Biochemist: The target is an RNA-binding S4 domain-containing protein, with the sequence MPIIEFTLAEGSPFIEVNQLLKATGVCDSGGAGKMLVAEGHVSVGGEIETRKTAKIRPGQIVTCGDVRIVVRAS

The starting antibody Fv, numbered sequentially along each chain, is VH: EVQLVESGGGLMRPGGSLKLSCAASGFTFSSHWMSWVRQTPEKRLEWVAYIFVNGKNTYYADTEKGRFTISRDNAKNTLYLQLSSLKIEDTAMYYCVRYKMLFSQWDYWGQGTSVTVSS VL: DIKMTQSPSSMYASLGERVTFTCKASQDIDTWLSWFQQRPGKSPKTLIYRASNLHDGVPSRFSGSGSGQDYSLTISSLEYEDMGVYFCLQHPDNNVTFGGGTKLELK

Structural biologist: All structures and outcomes here are computed predictions rather than measurements.

Biochemist: What happens with heavy Y99L + heavy S104M + light P92L?

Structural biologist: This candidate comes out behind in the prediction. In CDR-H3, heavy Y99 hydrogen-bonds to the target's loop residue D66, which leucine's side chain cannot do. Light H91 loses its bond to D66 too. Heavy M104 adds packing on target P2 and D66, while light L92 keeps a backbone bond to target M1. The new contacts may not repay the lost polar ones.

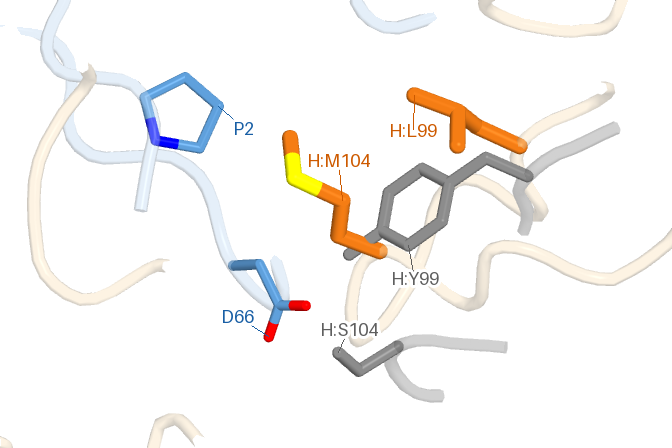
Heavy S104M and Y99L near target P2 and D66, with old side chains gray, new ones orange and target residues blue. Each close-up shows one of several predicted models, with close polar atoms joined by dashes; the discussion ignores those that don't recur across predictions.

Biochemist: And heavy Y99H + light P92D?

Structural biologist: Predicted affinity falls sharply, and the complex cannot be placed reliably. Histidine may be too short to reach D66 as tyrosine does, and aspartate puts a charge in CDR-L3 beside target M1. Either could be responsible.

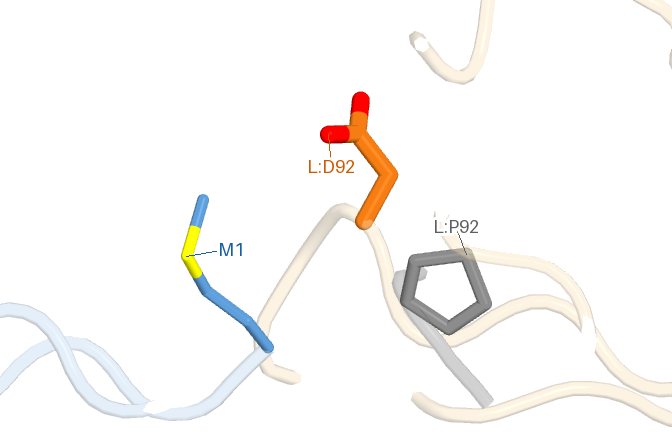
Light P92D beside target M1.

Biochemist: What about heavy Y59S + heavy M101F?

Structural biologist: Predicted binding is much stronger, making this the baseline. Heavy M101 in CDR-H3 rests on target V26 and C64; phenylalanine keeps those and reaches L36 and G65. In CDR-H2, serine gives up heavy Y59's packing on target P2 and its bond to the I3 backbone. A broad ring covering a hydrophobic patch is the likelier source of the gain, though neither substitution appears alone.

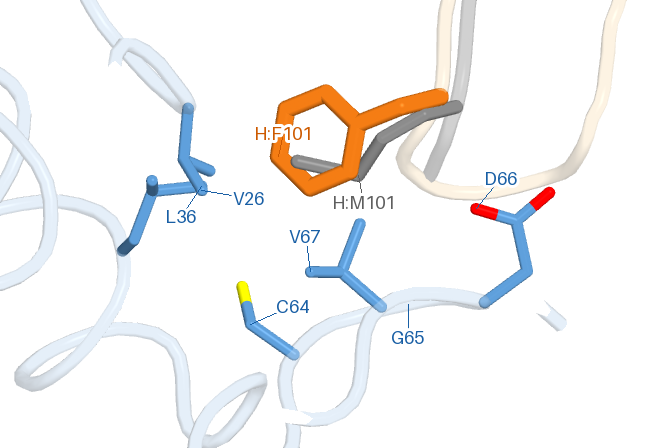
Heavy M101F among target V26, L36, C64, G65, D66 and V67.

Biochemist: How does heavy W33I + heavy N57T fare?

Structural biologist: It comes out ahead in the prediction, and both substitutions carry forward. Isoleucine in CDR-H1 drops heavy W33's contacts with target V26 and V67. Threonine in CDR-H2, like the asparagine, lies against target I4 and hydrogen-bonds to the backbone of helical T24. Heavy Y50 and Y99 now touch target M1, and heavy S59 touches P2, so removing bulk may let the target's N-terminus settle differently.

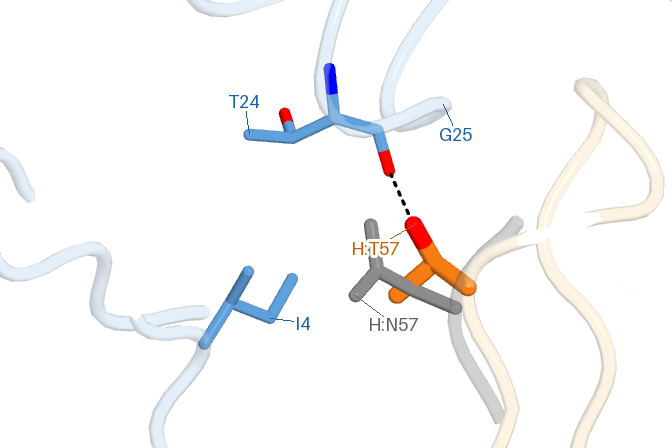
Heavy N57T with target I4, T24 and G25.

Biochemist: What does heavy F101W + heavy S104P do?

Structural biologist: Predicted affinity drops steeply. Tryptophan retains the phenylalanine's contacts, but heavy S104, which hydrogen-bonds to D66 in this baseline, becomes a proline with no lasting contact. The recently gained packing on M1 and P2 also disappears. Proline removes a hydroxyl and constrains CDR-H3, which could explain the drop, although the larger ring may contribute.

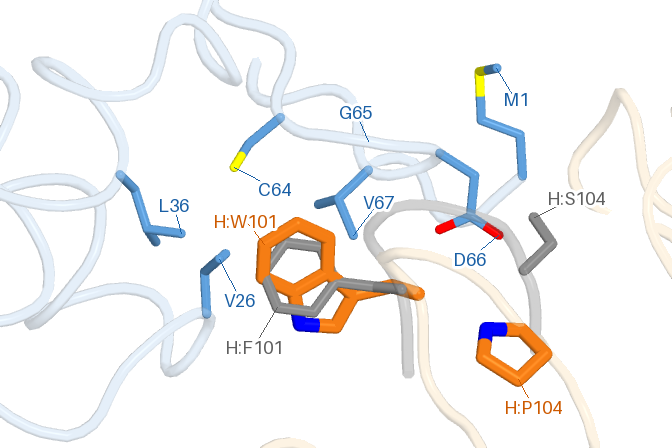
Heavy F101W and S104P with target M1, V26, L36 and C64 through V67.

Biochemist: And heavy F52L + heavy V53P + heavy S59Y, all in CDR-H2?

Structural biologist: Predicted affinity rises, and this becomes the baseline. Leucine covers less than heavy F52, touching only target P2 and G25. Proline, lacking a backbone NH, loses heavy V53's bond to G25 and sits against target V26. Heavy N54 trades its bond to target A23 for bonds to the K22 and G25 backbones, and the restored tyrosine regains the bond to I3. The loop may fit better as a whole, but the credit cannot be divided.

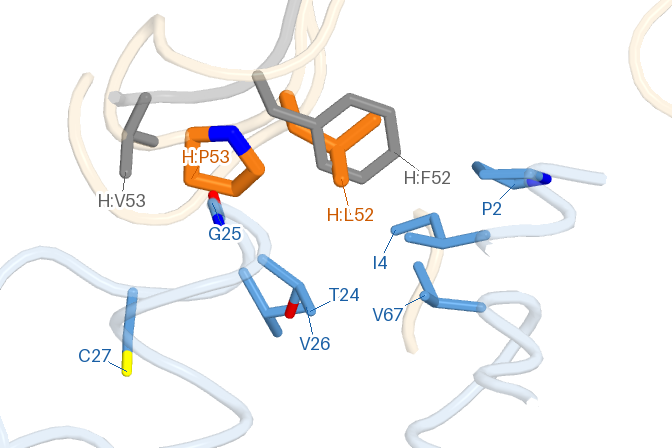
Heavy F52L and V53P with target P2, I4, T24 through C27, and V67.

Biochemist: What comes of heavy P53V + light D93G?

Structural biologist: The candidate lands far behind in the prediction. Valine recovers the G25 bond and packing on target C27 and D28, but heavy N54 switches from K22 back to A23, and heavy I33 and L52 leave P2. Glycine in CDR-L3 preserves the aspartate's backbone bond to M1. The proline may have been holding CDR-H2 in a useful shape.

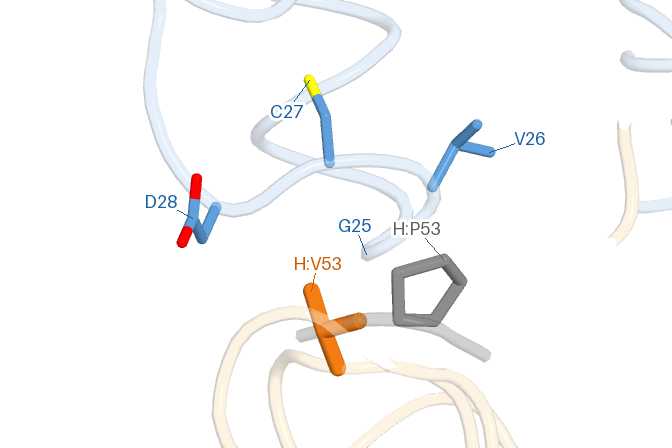
Heavy P53V beside target G25, V26, C27 and D28.

Biochemist: How about heavy Y50F + heavy S104N?

Structural biologist: Predicted binding is far weaker, with no dependable arrangement of the complex. Heavy Y50 in CDR-H2 leans on P2 and loses only its hydroxyl, while asparagine is bulkier than the serine that bonds to D66. Crowding there is possible, but unconfirmed.

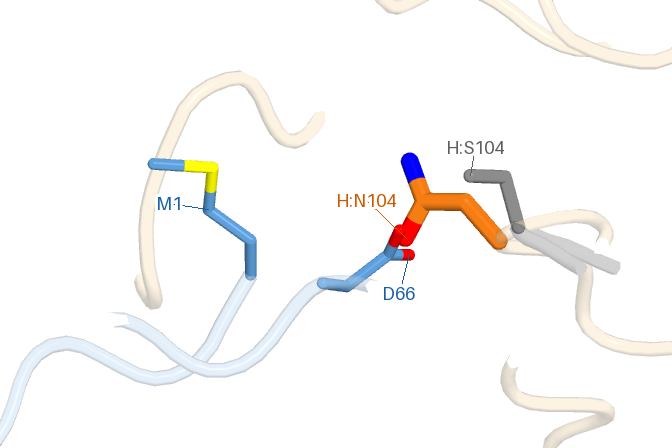
Heavy S104N laid onto the baseline's pose, near target M1 and D66.

Biochemist: And heavy L102S + light D93L?

Structural biologist: Predicted affinity falls a long way, leaving the binding geometry uncertain. Heavy L102 in CDR-H3 covers target L36, H41 and C64, a largely nonpolar surface that a small, polar serine would suit poorly. Light D93 bonds to M1 through its backbone, but leucine could still disturb that loop.

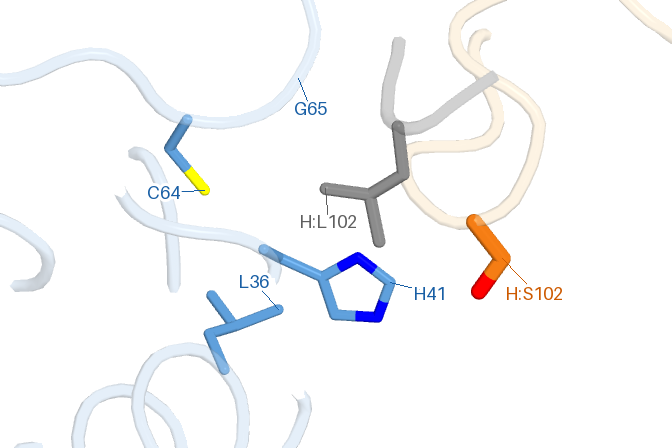
Heavy L102S with target L36, H41, C64 and G65.

Biochemist: What about heavy F103Q + light P92Y + light N95E?

Structural biologist: The prediction is essentially level, so the baseline stays. Glutamine loses heavy F103's contact with target H41. In CDR-L3, position 92 only grazes M1 with either side chain, and position 95 stays clear of the target. These positions seem peripheral, although light N94 also loses its bond to M1.

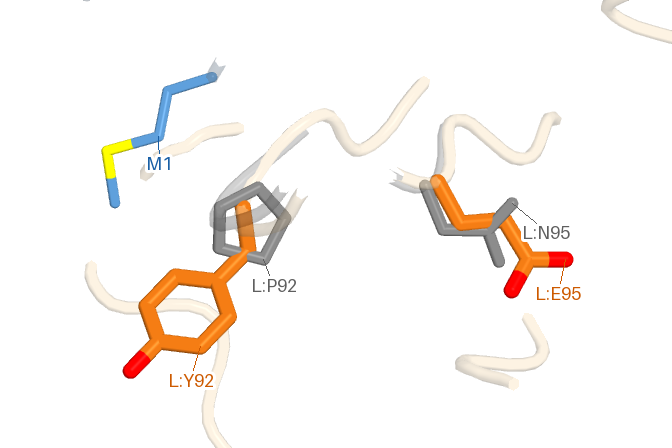
Light P92Y and N95E near target M1.

Biochemist: How does heavy T57L + light N94S do?

Structural biologist: It comes out well behind in the prediction, without a trustworthy pose. Heavy T57 touches I4 and bonds to the T24 backbone, and leucine has no polar group to offer there. Light N94 in CDR-L3 bonds to the M1 and I3 backbones, and serine may lack the reach for I3. Both substitutions could loosen the hold around the target's first strand.

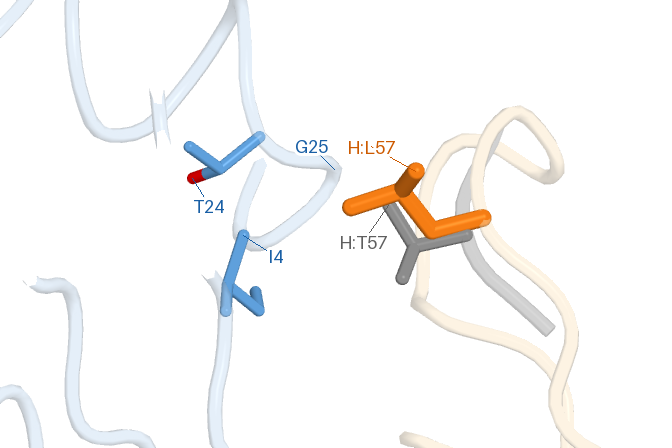
Heavy T57L laid onto the baseline's pose, near target I4, T24 and G25.

Biochemist: And heavy K56A + light D93G?

Structural biologist: Predicted affinity hardly moves, and neither is kept. Heavy position 56 in CDR-H2 only brushes the end of the target's helix, before and after, and light G93 maintains the backbone bond to M1. Since D93G is tolerated here, heavy P53V looks the likelier cause of their earlier joint loss.

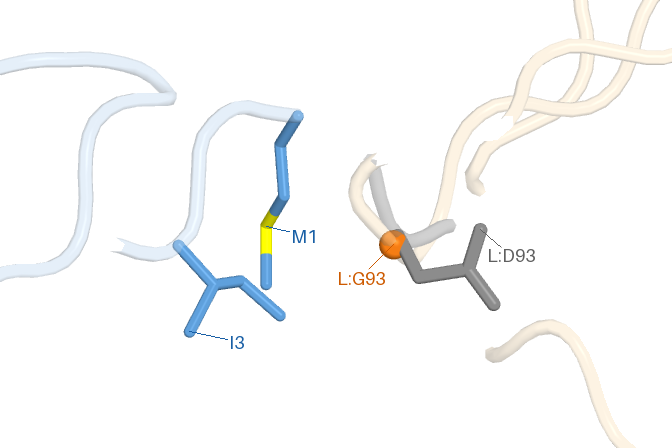
Light D93G beside target M1 and I3.

Biochemist: What happens with heavy F101I + light N94D?

Structural biologist: Predicted binding weakens greatly, and no reliable pose emerges. Heavy F101 lies on V26 and V67 and bonds backbone to backbone with D66; branched isoleucine may fill that space poorly. Aspartate removes the amide donor that light N94 probably offers the I3 backbone. Their effects cannot be separated.

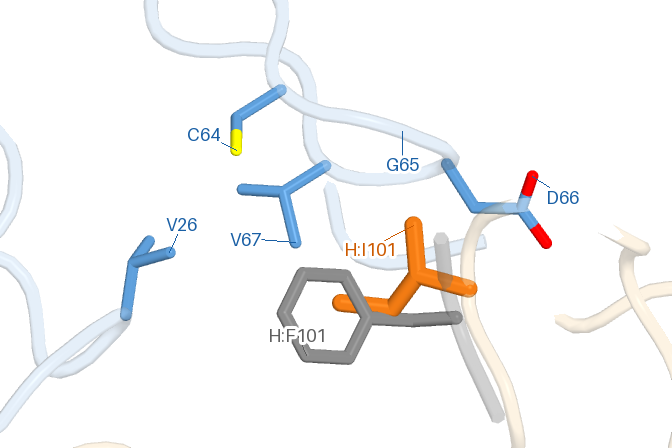
Heavy F101I laid onto the baseline's pose, among target V26 and C64 through V67.

Biochemist: How about heavy Y59R + heavy F103M + light D93S?

Structural biologist: Predicted affinity falls. Arginine keeps the bond to I3 but loses the ring's packing on P2. Methionine leaves H41, and neighbouring heavy L102 slips off L36, while light S93 still bonds to M1. Reduced nonpolar packing may be the cost, though earlier candidates tolerate losing either ring.

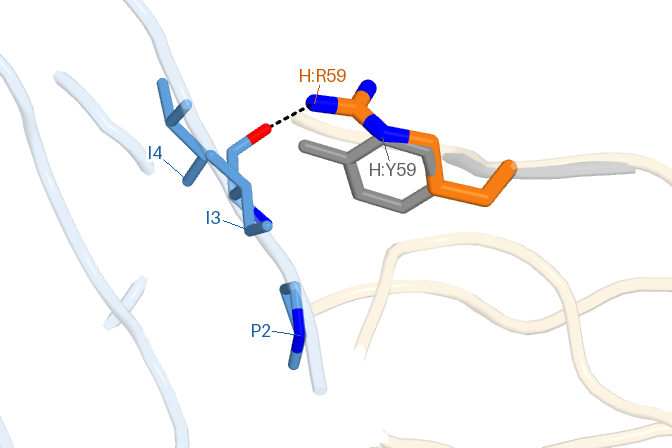
Heavy Y59R with target P2, I3 and I4.

Biochemist: And heavy K56A + heavy T58K + light W32Y?

Structural biologist: The prediction is about even, so the baseline stands. Heavy A56 again just skims the target, and heavy position 58 makes no lasting contact either way. In CDR-L1, tyrosine keeps light W32's packing on M1 but loses D66. Heavy N74 gains a hydrogen bond to target D28, perhaps offsetting that.

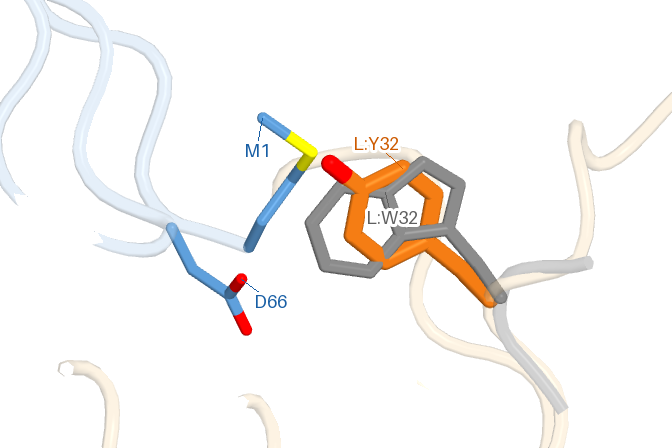
Light W32Y near target M1 and D66.

Biochemist: Which design is best overall?

Structural biologist: The one carrying heavy W33I + F52L + V53P + N57T + M101F, with heavy Y59 restored and the light chain unchanged. Its interface is modelled confidently, and its predicted binding is much stronger than at the start. Its sequence is VH: EVQLVESGGGLMRPGGSLKLSCAASGFTFSSHIMSWVRQTPEKRLEWVAYILPNGKTTYYADTEKGRFTISRDNAKNTLYLQLSSLKIEDTAMYYCVRYKFLFSQWDYWGQGTSVTVSS VL: DIKMTQSPSSMYASLGERVTFTCKASQDIDTWLSWFQQRPGKSPKTLIYRASNLHDGVPSRFSGSGSGQDYSLTISSLEYEDMGVYFCLQHPDNNVTFGGGTKLELK

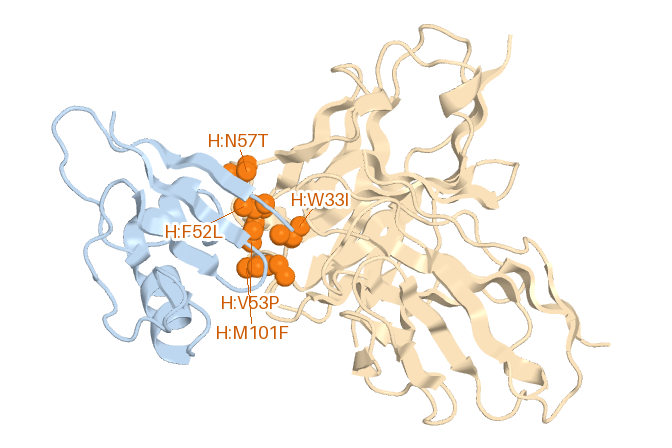
The whole final complex, with the target pale blue, the binder pale orange and side chains that differ from the start as orange spheres.

Biochemist: So what does this target want from a binder?

Structural biologist: The predictions favor hydrophobic cover from CDR-H3, with phenylalanine at heavy 101 over target V26 and V67, and leucine at heavy 102 against L36, H41 and C64. Beside these, they favor hydroxyls for target D66, from heavy Y99 and S104.

Around target P2, they favor aliphatic heavy I33 and L52 alongside the rings of heavy Y50 and Y59. The target's exposed backbone suits small polar partners: heavy N54 and T57 at the helix end, probably positioned by heavy P53, and light N94 at M1 and I3. Heavy 56, 58 and 103 and light 92, 93 and 95 appear more forgiving, though not in every combination.

They disfavor removing the hydroxyls at D66, shrinking the hydrophobic pair, restoring valine at heavy 53, or stripping hydrogen-bond donors from heavy 57 and light 94. Every candidate combines substitutions, so these preferences remain inferences.